# Side-chain substitutions in a minibinder against a TetR-type protein from Micrococcales

The binder covers a mostly helical surface on its target, an HTH TetR-type domain-containing protein from Micrococcales. A short loop bearing a proline and a threonine lies between helices that present aromatic and charged side chains, and a segment further along the chain adds valine and histidine. Structures and outcomes throughout are computed, with each statement about binding drawn from an assessment of a predicted interface rather than from measurement.

Target sequence: MAAHVAETAFELFADRGYESTTVDDICTAAGISRSSFFRYFPTKEQALLSRVIGFGEEMREALEKRPDDEAPWTALRRSLDPLLAIYSTDPERAMRVAQMLTGTQALAVHHATKVASWRNTLGPEVSRRLGKESDDPRDPRPGALIAATFGYLDAAVAAWSQGDGAQPLATVLDRAMAAIGSDTA

Starting 70-residue binder: MEEDFRDFLQYVEDGIEEERTEEFAADAIVPFEQAGRLVEAAGGIDPAIVQRLADVYQQAKELYEELKNQ

This is the structural model for those sequences.
């Protein structure tokens, strides 16, 4: 129920704008009472944060489905596909999503929490693909791979948002990742 | 955020006064953890709202404890 409410809120924010969407709007769209909403979230900001953190589980599932012999870097790139899908709508909606995810006070002040949550969610599978039995915090490689992957995503979103949205975000991301691989020239 | 906190607090206060069930009290205390984290992270929240959050949270916990012993 809480996940459904947070997903509904996110879609409304994307379709109508974050600032103009109220708790009552979310309740109407989700088919719930204000009492039910407030059982899960004290504010719409928390509903947004909950959904954003929740993309971590979708990325973990996508990562776990990747072939076991695939390089961890390649598997991580594919694990972003569920998150990238939220930007594959029409350009105006995609830009609202980008602005919401980079510009809201709740997400800005919770950036470290989001990053830590996603790192912890993805860490065990990345560690397994590096030949380890567990996600040992003393091994810097899982954290480094995950941080780099999201660093590329952040750079891609920033560059993409400066344009008119003509190129798919996934294409911009792949260009960013390829640039590092070709720097020996 | 502050407007939503006022609405959330009003919902809890009304239920404490009117509904007064163990289920309501148990449900009402759950989102206060989230509210506390938001207040701490955001900073600059009206001190009156912060105090009201603390007070109403305590009231909800007291109601829950009272009712679960029945």
């Amino acid at each position: 129920m809480a996940a459904h409410v947070a997903e509904t809120a996110f879609e409304l924010f994307a379709d109508r704008g974050y600032e103009s969407t109220t708790v009552d709007d979310i309740c109407t769209a989700a088919g719930i009472s204000r009492s039910s909403f407030f059982r899960y979230f004290p504010t719409k900001e928390q509903a947004l944060l909950s959904r954003v953190i929740g993309f971590g589980e979708e990325m973990r599932e996508a990562l776990e489905k990747r072939p076991d012999d695939e390089a961890p870097w390649t598997a991580l790139r594919r694990s972003l596909d569920p998150l990238l899908a939220i930007y594959s709508t029409d350009p105006e909606r995609a830009m609202r999503v980008a602005q919401m995810l980079t510009g809201t006070q709740a997400l800005a002040v919770h950036h470290a929490t989001k990053v830590a949550s996603w790192r912890n969610t993805l860490g065990p599978e990345v560690s397994r693909r590096l030949g380890k039995e567990s996600d040992d915090p003393r091994d810097p490689r899982p954290g480094a791979l995950i941080a780099a992957t999201f660093g590329y995503l952040d750079a891609a979103v920033a560059a993409w948002s400066q344009g008119d949205g003509a190129q798919p975000l996934a294409t911009v991301l792949d260009r960013a990742m390829a640039a590092i691989g070709s720097d020996t020239a | 955020m502050e407007e939503d906190f006022r609405d959330f607090l009003q919902y809890v206060e009304d239920g404490i006064e009117e509904e007064r069930t163990e289920e309501f009290a148990a449900d009402a205390i759950v989102p206060f953890e989230q509210a506390g984290r938001l207040v701490e992270a955001a900073g600059g929240i009206d001190p009156a709202i912060v105090q009201r959050l603390a007070d109403v949270y305590q009231q909800a916990k007291e109601l829950y404890e009272e009712l679960k012993n029945q």

At the start, the binder's N-terminus and first helix meet target R34, S35, F38 and P42 through E45. Its second helix lies against target R39, Y40, P42 and Q46, and the following loop reaches target V109 and H110. Substitutions always refer to the binder. Each design is made from, and compared with, the current lead, which is initially the starting sequence.

## Y11F

With Y11F, predicted affinity is essentially unchanged. Binder Y11, in the first helix, rests against target S35 and F38. Phenylalanine keeps these contacts and also reaches target R39, which forms a new salt bridge with binder E19. The tyrosine hydroxyl appears dispensable, and the added contacts bring no clear benefit. The starting sequence remains the current lead.

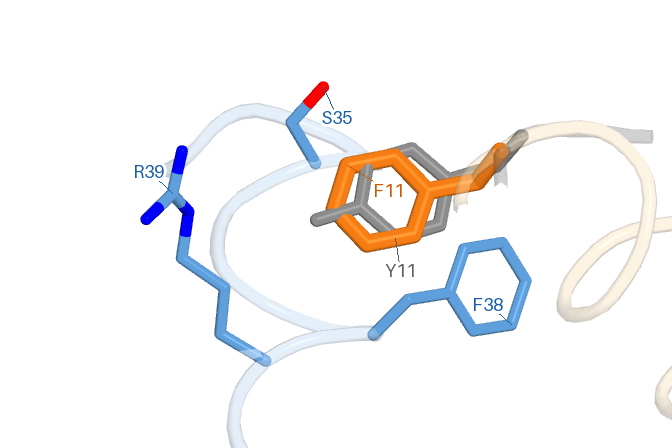
Binder Y11F beside target S35, F38 and R39, with the old side chain in gray, the new one in orange and target residues in blue. These views use one predicted model apiece and draw its polar contacts as dashes; the text goes by what most predictions agree on, which may be fewer bonds.

## F5L+Q34M+A42F

The F5L+Q34M+A42F design is predicted to bind more tightly. In the first helix, leucine at position 5 keeps the phenylalanine's contact with target T43 but loses that with P42. In the second helix, binder M34 lies against target P42 and Q46 as the glutamine did, without its hydrogen bonds to Q46 and the Y40 backbone. In the loop, binder A42 only grazed target Q105 and V109, whereas F42 settles against Q105 and A106.

Added nonpolar contact may outweigh the lost hydrogen bonds, although the gain cannot be assigned to any one substitution. All three are carried forward in the current lead.

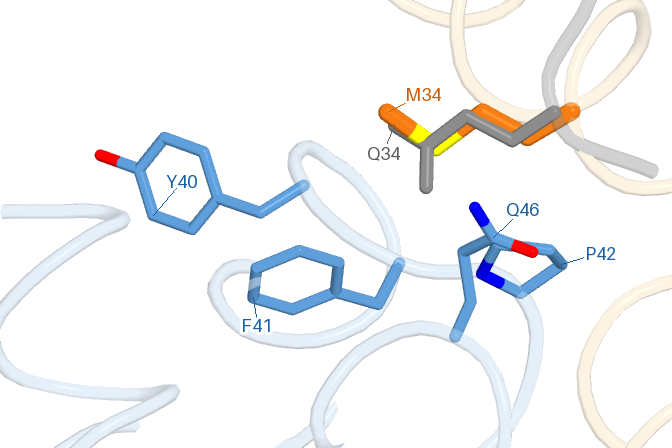
Binder Q34M with target Y40, F41, P42 and Q46.

## Q10E

Q10E leaves the ranking about where it was. Position 10 belongs to the binder's first helix, and neither glutamine nor glutamate makes a persistent contact with the target. The added negative charge has no evident partner across the interface, and the substitution is not retained.

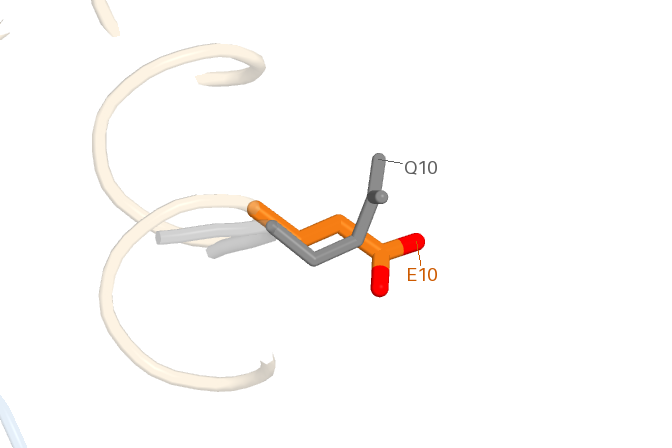
Binder Q10E, with no target residue near enough to be drawn.

## F32L

Predicted affinity rises sharply with F32L. Neither side chain at this second-helix position is in sustained contact with the target, and the only change noted at the interface is that neighboring binder P31 loses its contact with target R39. The contacts do not explain the gain. One possibility is that the smaller, more flexible leucine lets the binder's helices fit together differently and present a better surface. This design becomes the current lead.

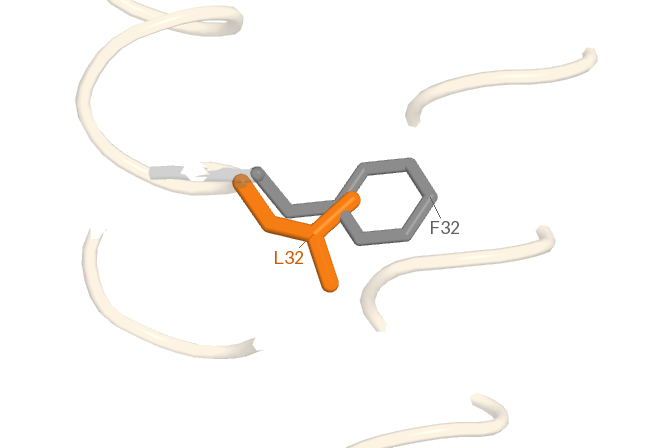
Binder F32L, with no target residue within drawing range.

## P31V

The design carrying P31V ranks higher. In the current lead, binder P31 only skims target F38, R39, Y40 and P42 from the second helix. Valine makes firm contact with target Y40, F41 and P42, a stretch of aromatic and proline residues well suited to a compact hydrophobic side chain. Replacing proline also restores a backbone amide hydrogen, which may steady the helix. Either effect could contribute, and V31 is kept.

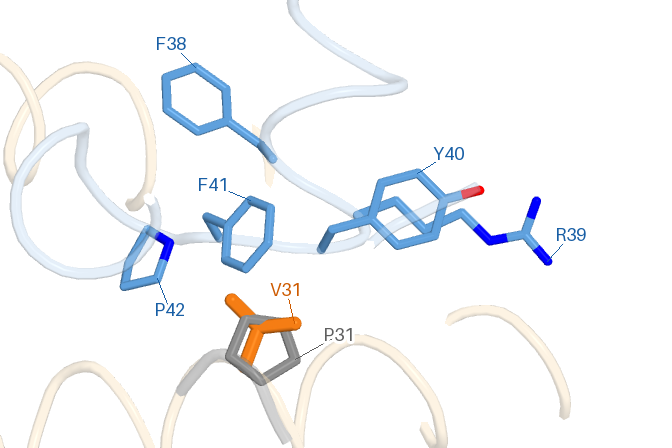
Binder P31V among target F38, R39, Y40, F41 and P42.

## A41P

A41P makes the binder more likely to bind, by the model. In the current lead, the loop alanine touches only target V109, while proline engages both V109 and H110. Nearby, binder L38 exchanges its packing against target H110 for a hydrogen bond from its own backbone to that residue, and binder M34 loses contact with target P42.

Proline restricts backbone rotation, so it may hold the loop in a shape that suits this patch. A residue that was worth replacing within the helix is thus favored in the loop, and the substitution joins the current lead.

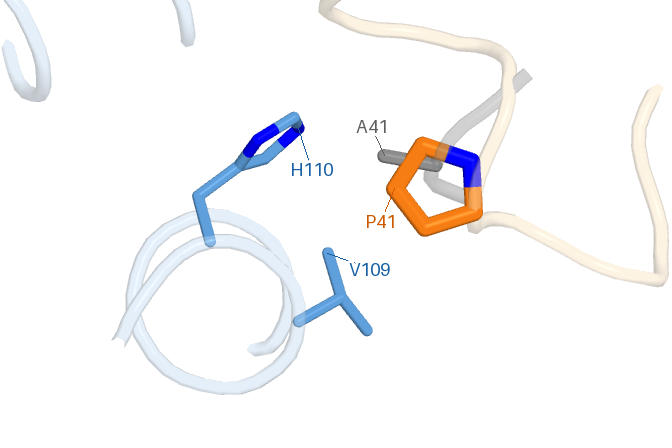
Binder A41P against target V109 and H110.

## D4Y+A35L+L38A

Combining D4Y+A35L+L38A lowers the ranking steeply. The complex has no reliable predicted arrangement, so only the former contacts can be described. Binder D4, in the first helix, lies against target T43 and hydrogen-bonds to the K44 backbone, despite the like charge of E45 nearby. In the second helix, binder A35 touches target P42, and binder L38 contacts target T43 and E45.

Tyrosine may disrupt the hydrogen bond, leucine may crowd the proline, and alanine may leave a gap. These possibilities cannot be separated, and the current lead stands.

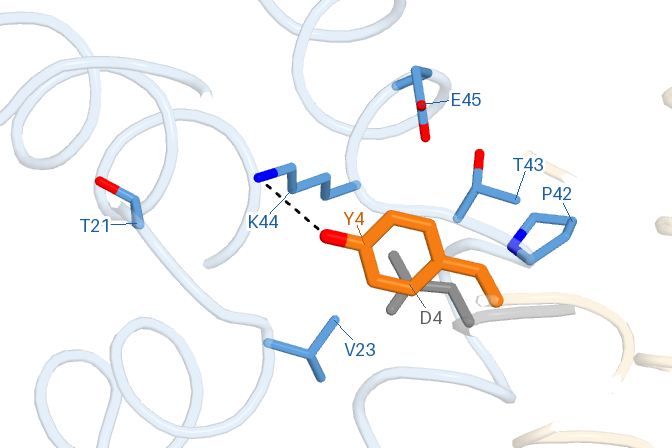
Binder D4Y with target T21, V23, P42, T43, K44 and E45.

## L38M

L38M is predicted to bind about as tightly as the current lead. Methionine preserves the contact with target E45 and the backbone hydrogen bond to H110. It gives up target T43 but extends to Q46, L49, A106 and H110, while binder M34 regains target P42. The site seems to accept either hydrophobic side chain, and wider contact does not by itself improve the prediction. Leucine stays.

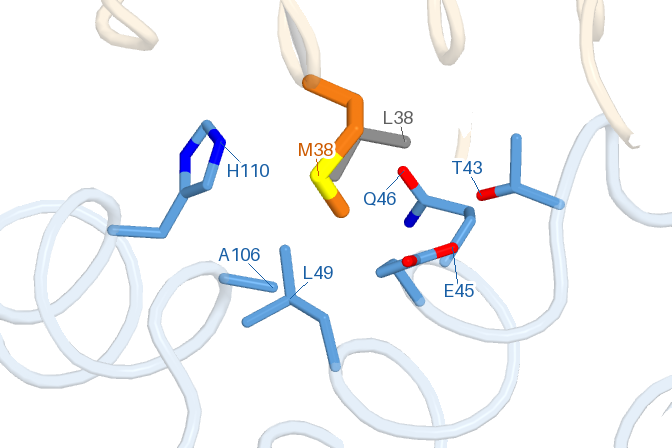
Binder L38M with target T43, E45, Q46, L49, A106 and H110.

## L5N

With L5N alone, predicted affinity falls drastically. Binder L5 rests against target T43, whereas the asparagine design cannot be placed on the target with confidence. Asparagine is close to leucine in size, but its amide is costly to bury without hydrogen-bonding partners, and it is less favorable in a helix. Since both phenylalanine and leucine support a modelled interface, this position probably needs hydrophobic character. L5 is retained.

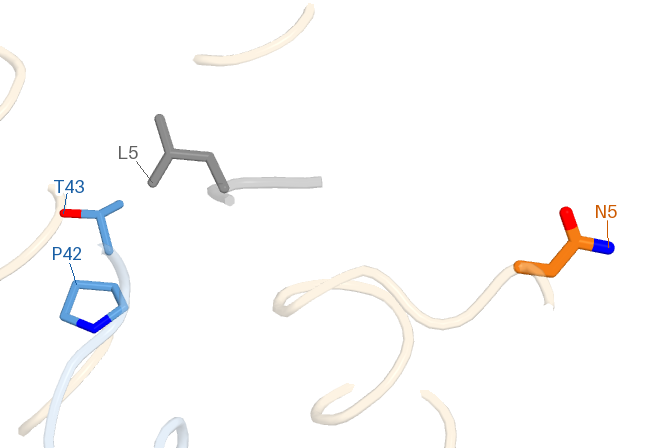
Binder L5N, overlaid on the earlier design's pose, beside target P42 and T43.

## F8G

The F8G design ranks far lower. Binder F8, in the first helix, spans target F38 and P42, while glycine keeps only a faint contact with F38. Binder D7 also loses its packing against target R34. Binder Y11 and V31 gain contacts with target R39, and binder E19 forms a salt bridge to it, but these do not compensate.

Removing the ring probably leaves a hydrophobic surface uncovered, and glycine may also loosen the helix. The current lead keeps F8.

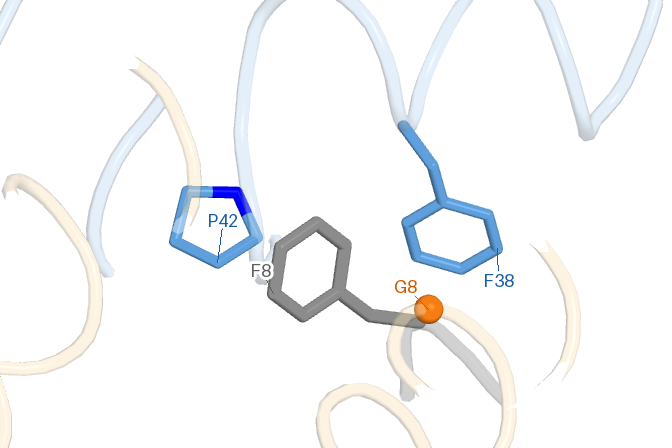
Binder F8G facing target F38 and P42.

## D4H+L5N+P41Y

D4H+L5N+P41Y is predicted to bind much more weakly. No dependable binding geometry emerges. The design replaces the aspartate that hydrogen-bonds to the target K44 backbone, the leucine against target T43, and the proline against target V109 and H110. Because L5N causes a large loss on its own, this result says little about histidine at position 4 or tyrosine at position 41. None of the substitutions is kept.

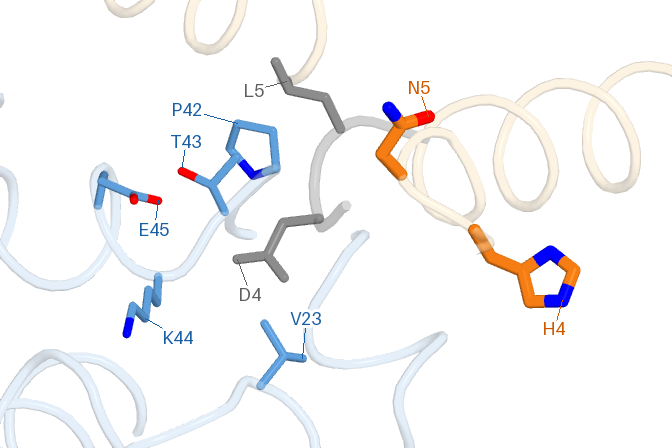
Binder D4H and L5N, overlaid on the earlier design's pose, with target V23, P42, T43, K44 and E45.

## M1N+D7S+V31L

By the model, M1N+D7S+V31L is far less likely to bind. Its position on the target is uncertain. In the current lead, binder M1 touches target E45 and hydrogen-bonds to it through the backbone. Binder D7 contacts target R34 and F38, forming a salt bridge with the arginine, and binder V31 fits against target Y40, F41 and P42.

Serine cannot form that salt bridge, asparagine is more polar than methionine, and leucine may be too long for the valine's site. The responsible change is not isolated, and the design is set aside.

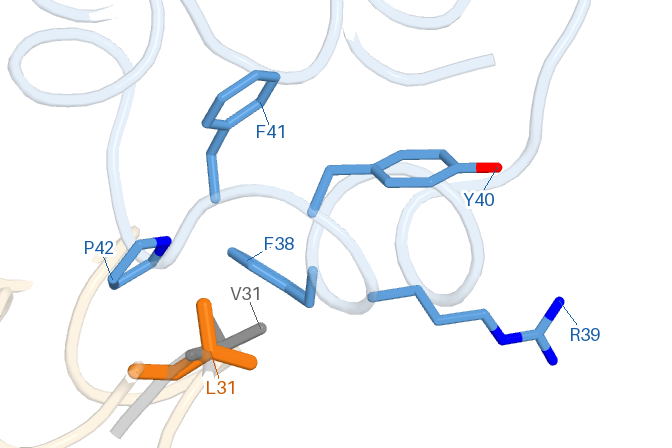
Binder V31L among target F38, R39, Y40, F41 and P42.

## F42L

F42L has little effect on predicted affinity. Binder F42 now lies against target Q105, A106 and V109. Leucine holds on to Q105 and V109 but not A106, and binder M34 recovers its contact with target P42. An aliphatic side chain appears to cover this patch about as well as an aromatic ring. The current lead continues with F42.

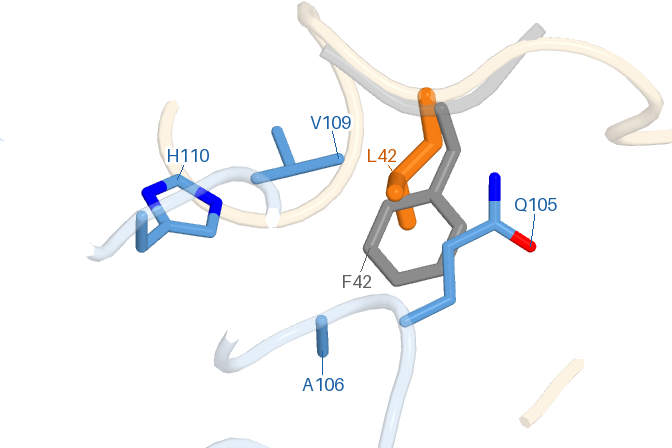
Binder F42L near target Q105, A106, V109 and H110.

## D27N

The D27N design ranks level with the current lead. Binder D27, in the second helix, formed a salt bridge with target R39 in the starting complex but now only brushes it. Asparagine hydrogen-bonds to the R39 backbone, and binder M34 again reaches target P42. A peripheral hydrogen bond may gain little over one made with water, which would fit the flat result. D27 remains.

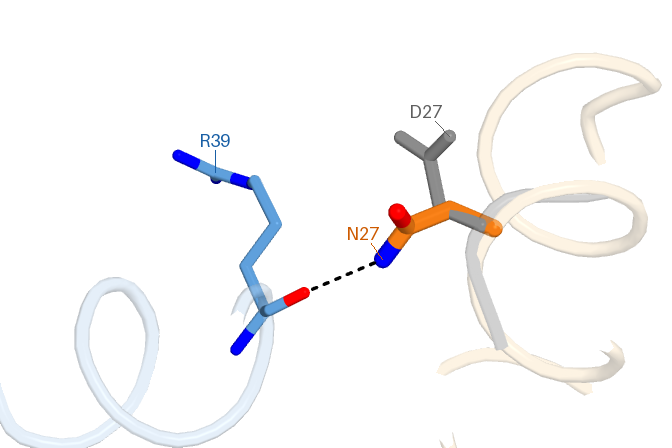
Binder D27N beside target R39.

## F8L+R37N+P41E

Predicted affinity drops heavily with F8L+R37N+P41E. The model finds no convincing placement for this design. Leucine reduces the side chain that covers target F38 and P42, and glutamate puts a charge where binder P41 meets target V109 and H110. Binder R37, in the second helix, had only marginal contact with H110.

The separate results for F8G and A41P make positions 8 and 41 plausible sources of the loss, but none of these substitutions is tested alone. The current lead is unchanged.

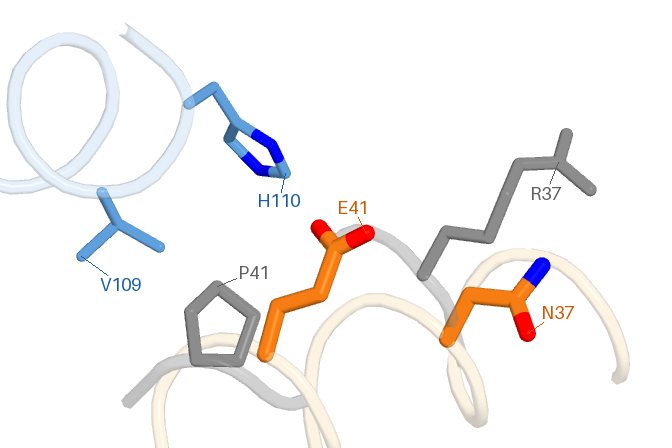
Binder P41E and R37N with target V109 and H110.

## D7F

D7F neither raises nor lowers the ranking appreciably. Phenylalanine keeps the aspartate's contacts with target R34 and F38 but cannot form its salt bridge to R34. An aromatic ring can lie favorably against both arginine and phenylalanine, which may offset the lost charge pair. The salt bridge therefore appears replaceable, and its removal need not explain the result for M1N+D7S+V31L. D7 is kept.

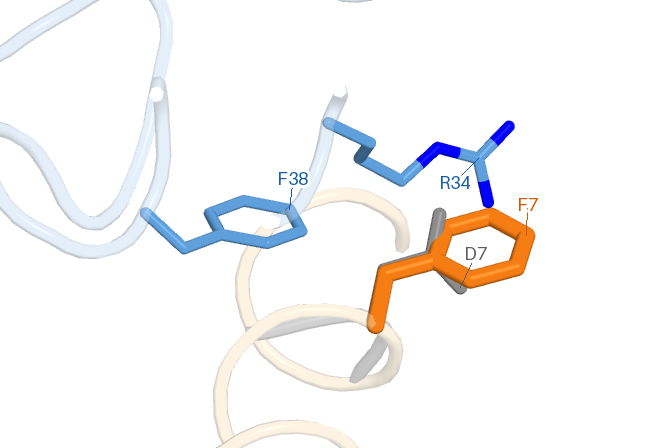
Binder D7F against target R34 and F38.

## The resulting complex

The best design overall is the one established by A41P, which differs from the start by F5L+P31V+F32L+Q34M+A41P+A42F. It ranks far higher than the starting binder, and its interface is predicted with confidence.

Final binder sequence: MEEDLRDFLQYVEDGIEEERTEEFAADAIVVLEMAGRLVEPFGGIDPAIVQRLADVYQQAKELYEELKNQ

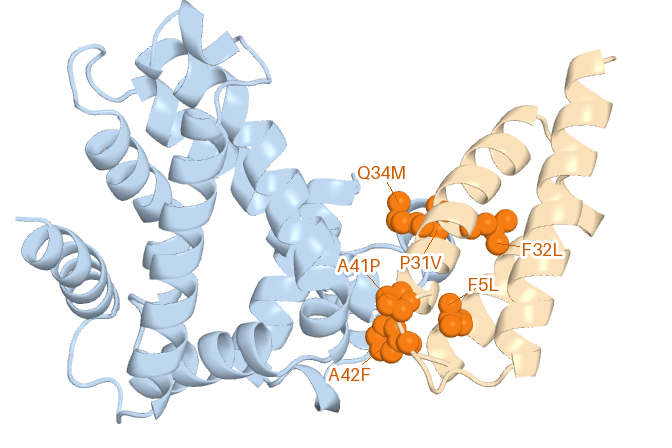
The whole final complex, with the target in pale blue, the binder in pale orange and side chains that differ from the start as orange spheres.

## What the target favors in a binder

The predictions favor hydrophobic coverage of target F38 through T43. This comes from leucine or phenylalanine at binder position 5, phenylalanine at 8 and valine at 31, supported by an aromatic ring at 11. At target V109 and H110 they favor proline at binder position 41, with leucine or methionine at 38 and phenylalanine or leucine at 42. Behind the interface, leucine is strongly preferred to phenylalanine at binder position 32.

Binder M1, D4, M34 and A35 also contact the target, but their individual requirements are unresolved. Binder position 7 accepts aspartate or phenylalanine, and exchanging amide and acid at 10 or 27 makes little difference. The clearest changes to avoid are a polar residue such as asparagine at 5 and loss of the side chain at 8. Combinations that replace several contacting residues of the final design at once also fare poorly in the predictions.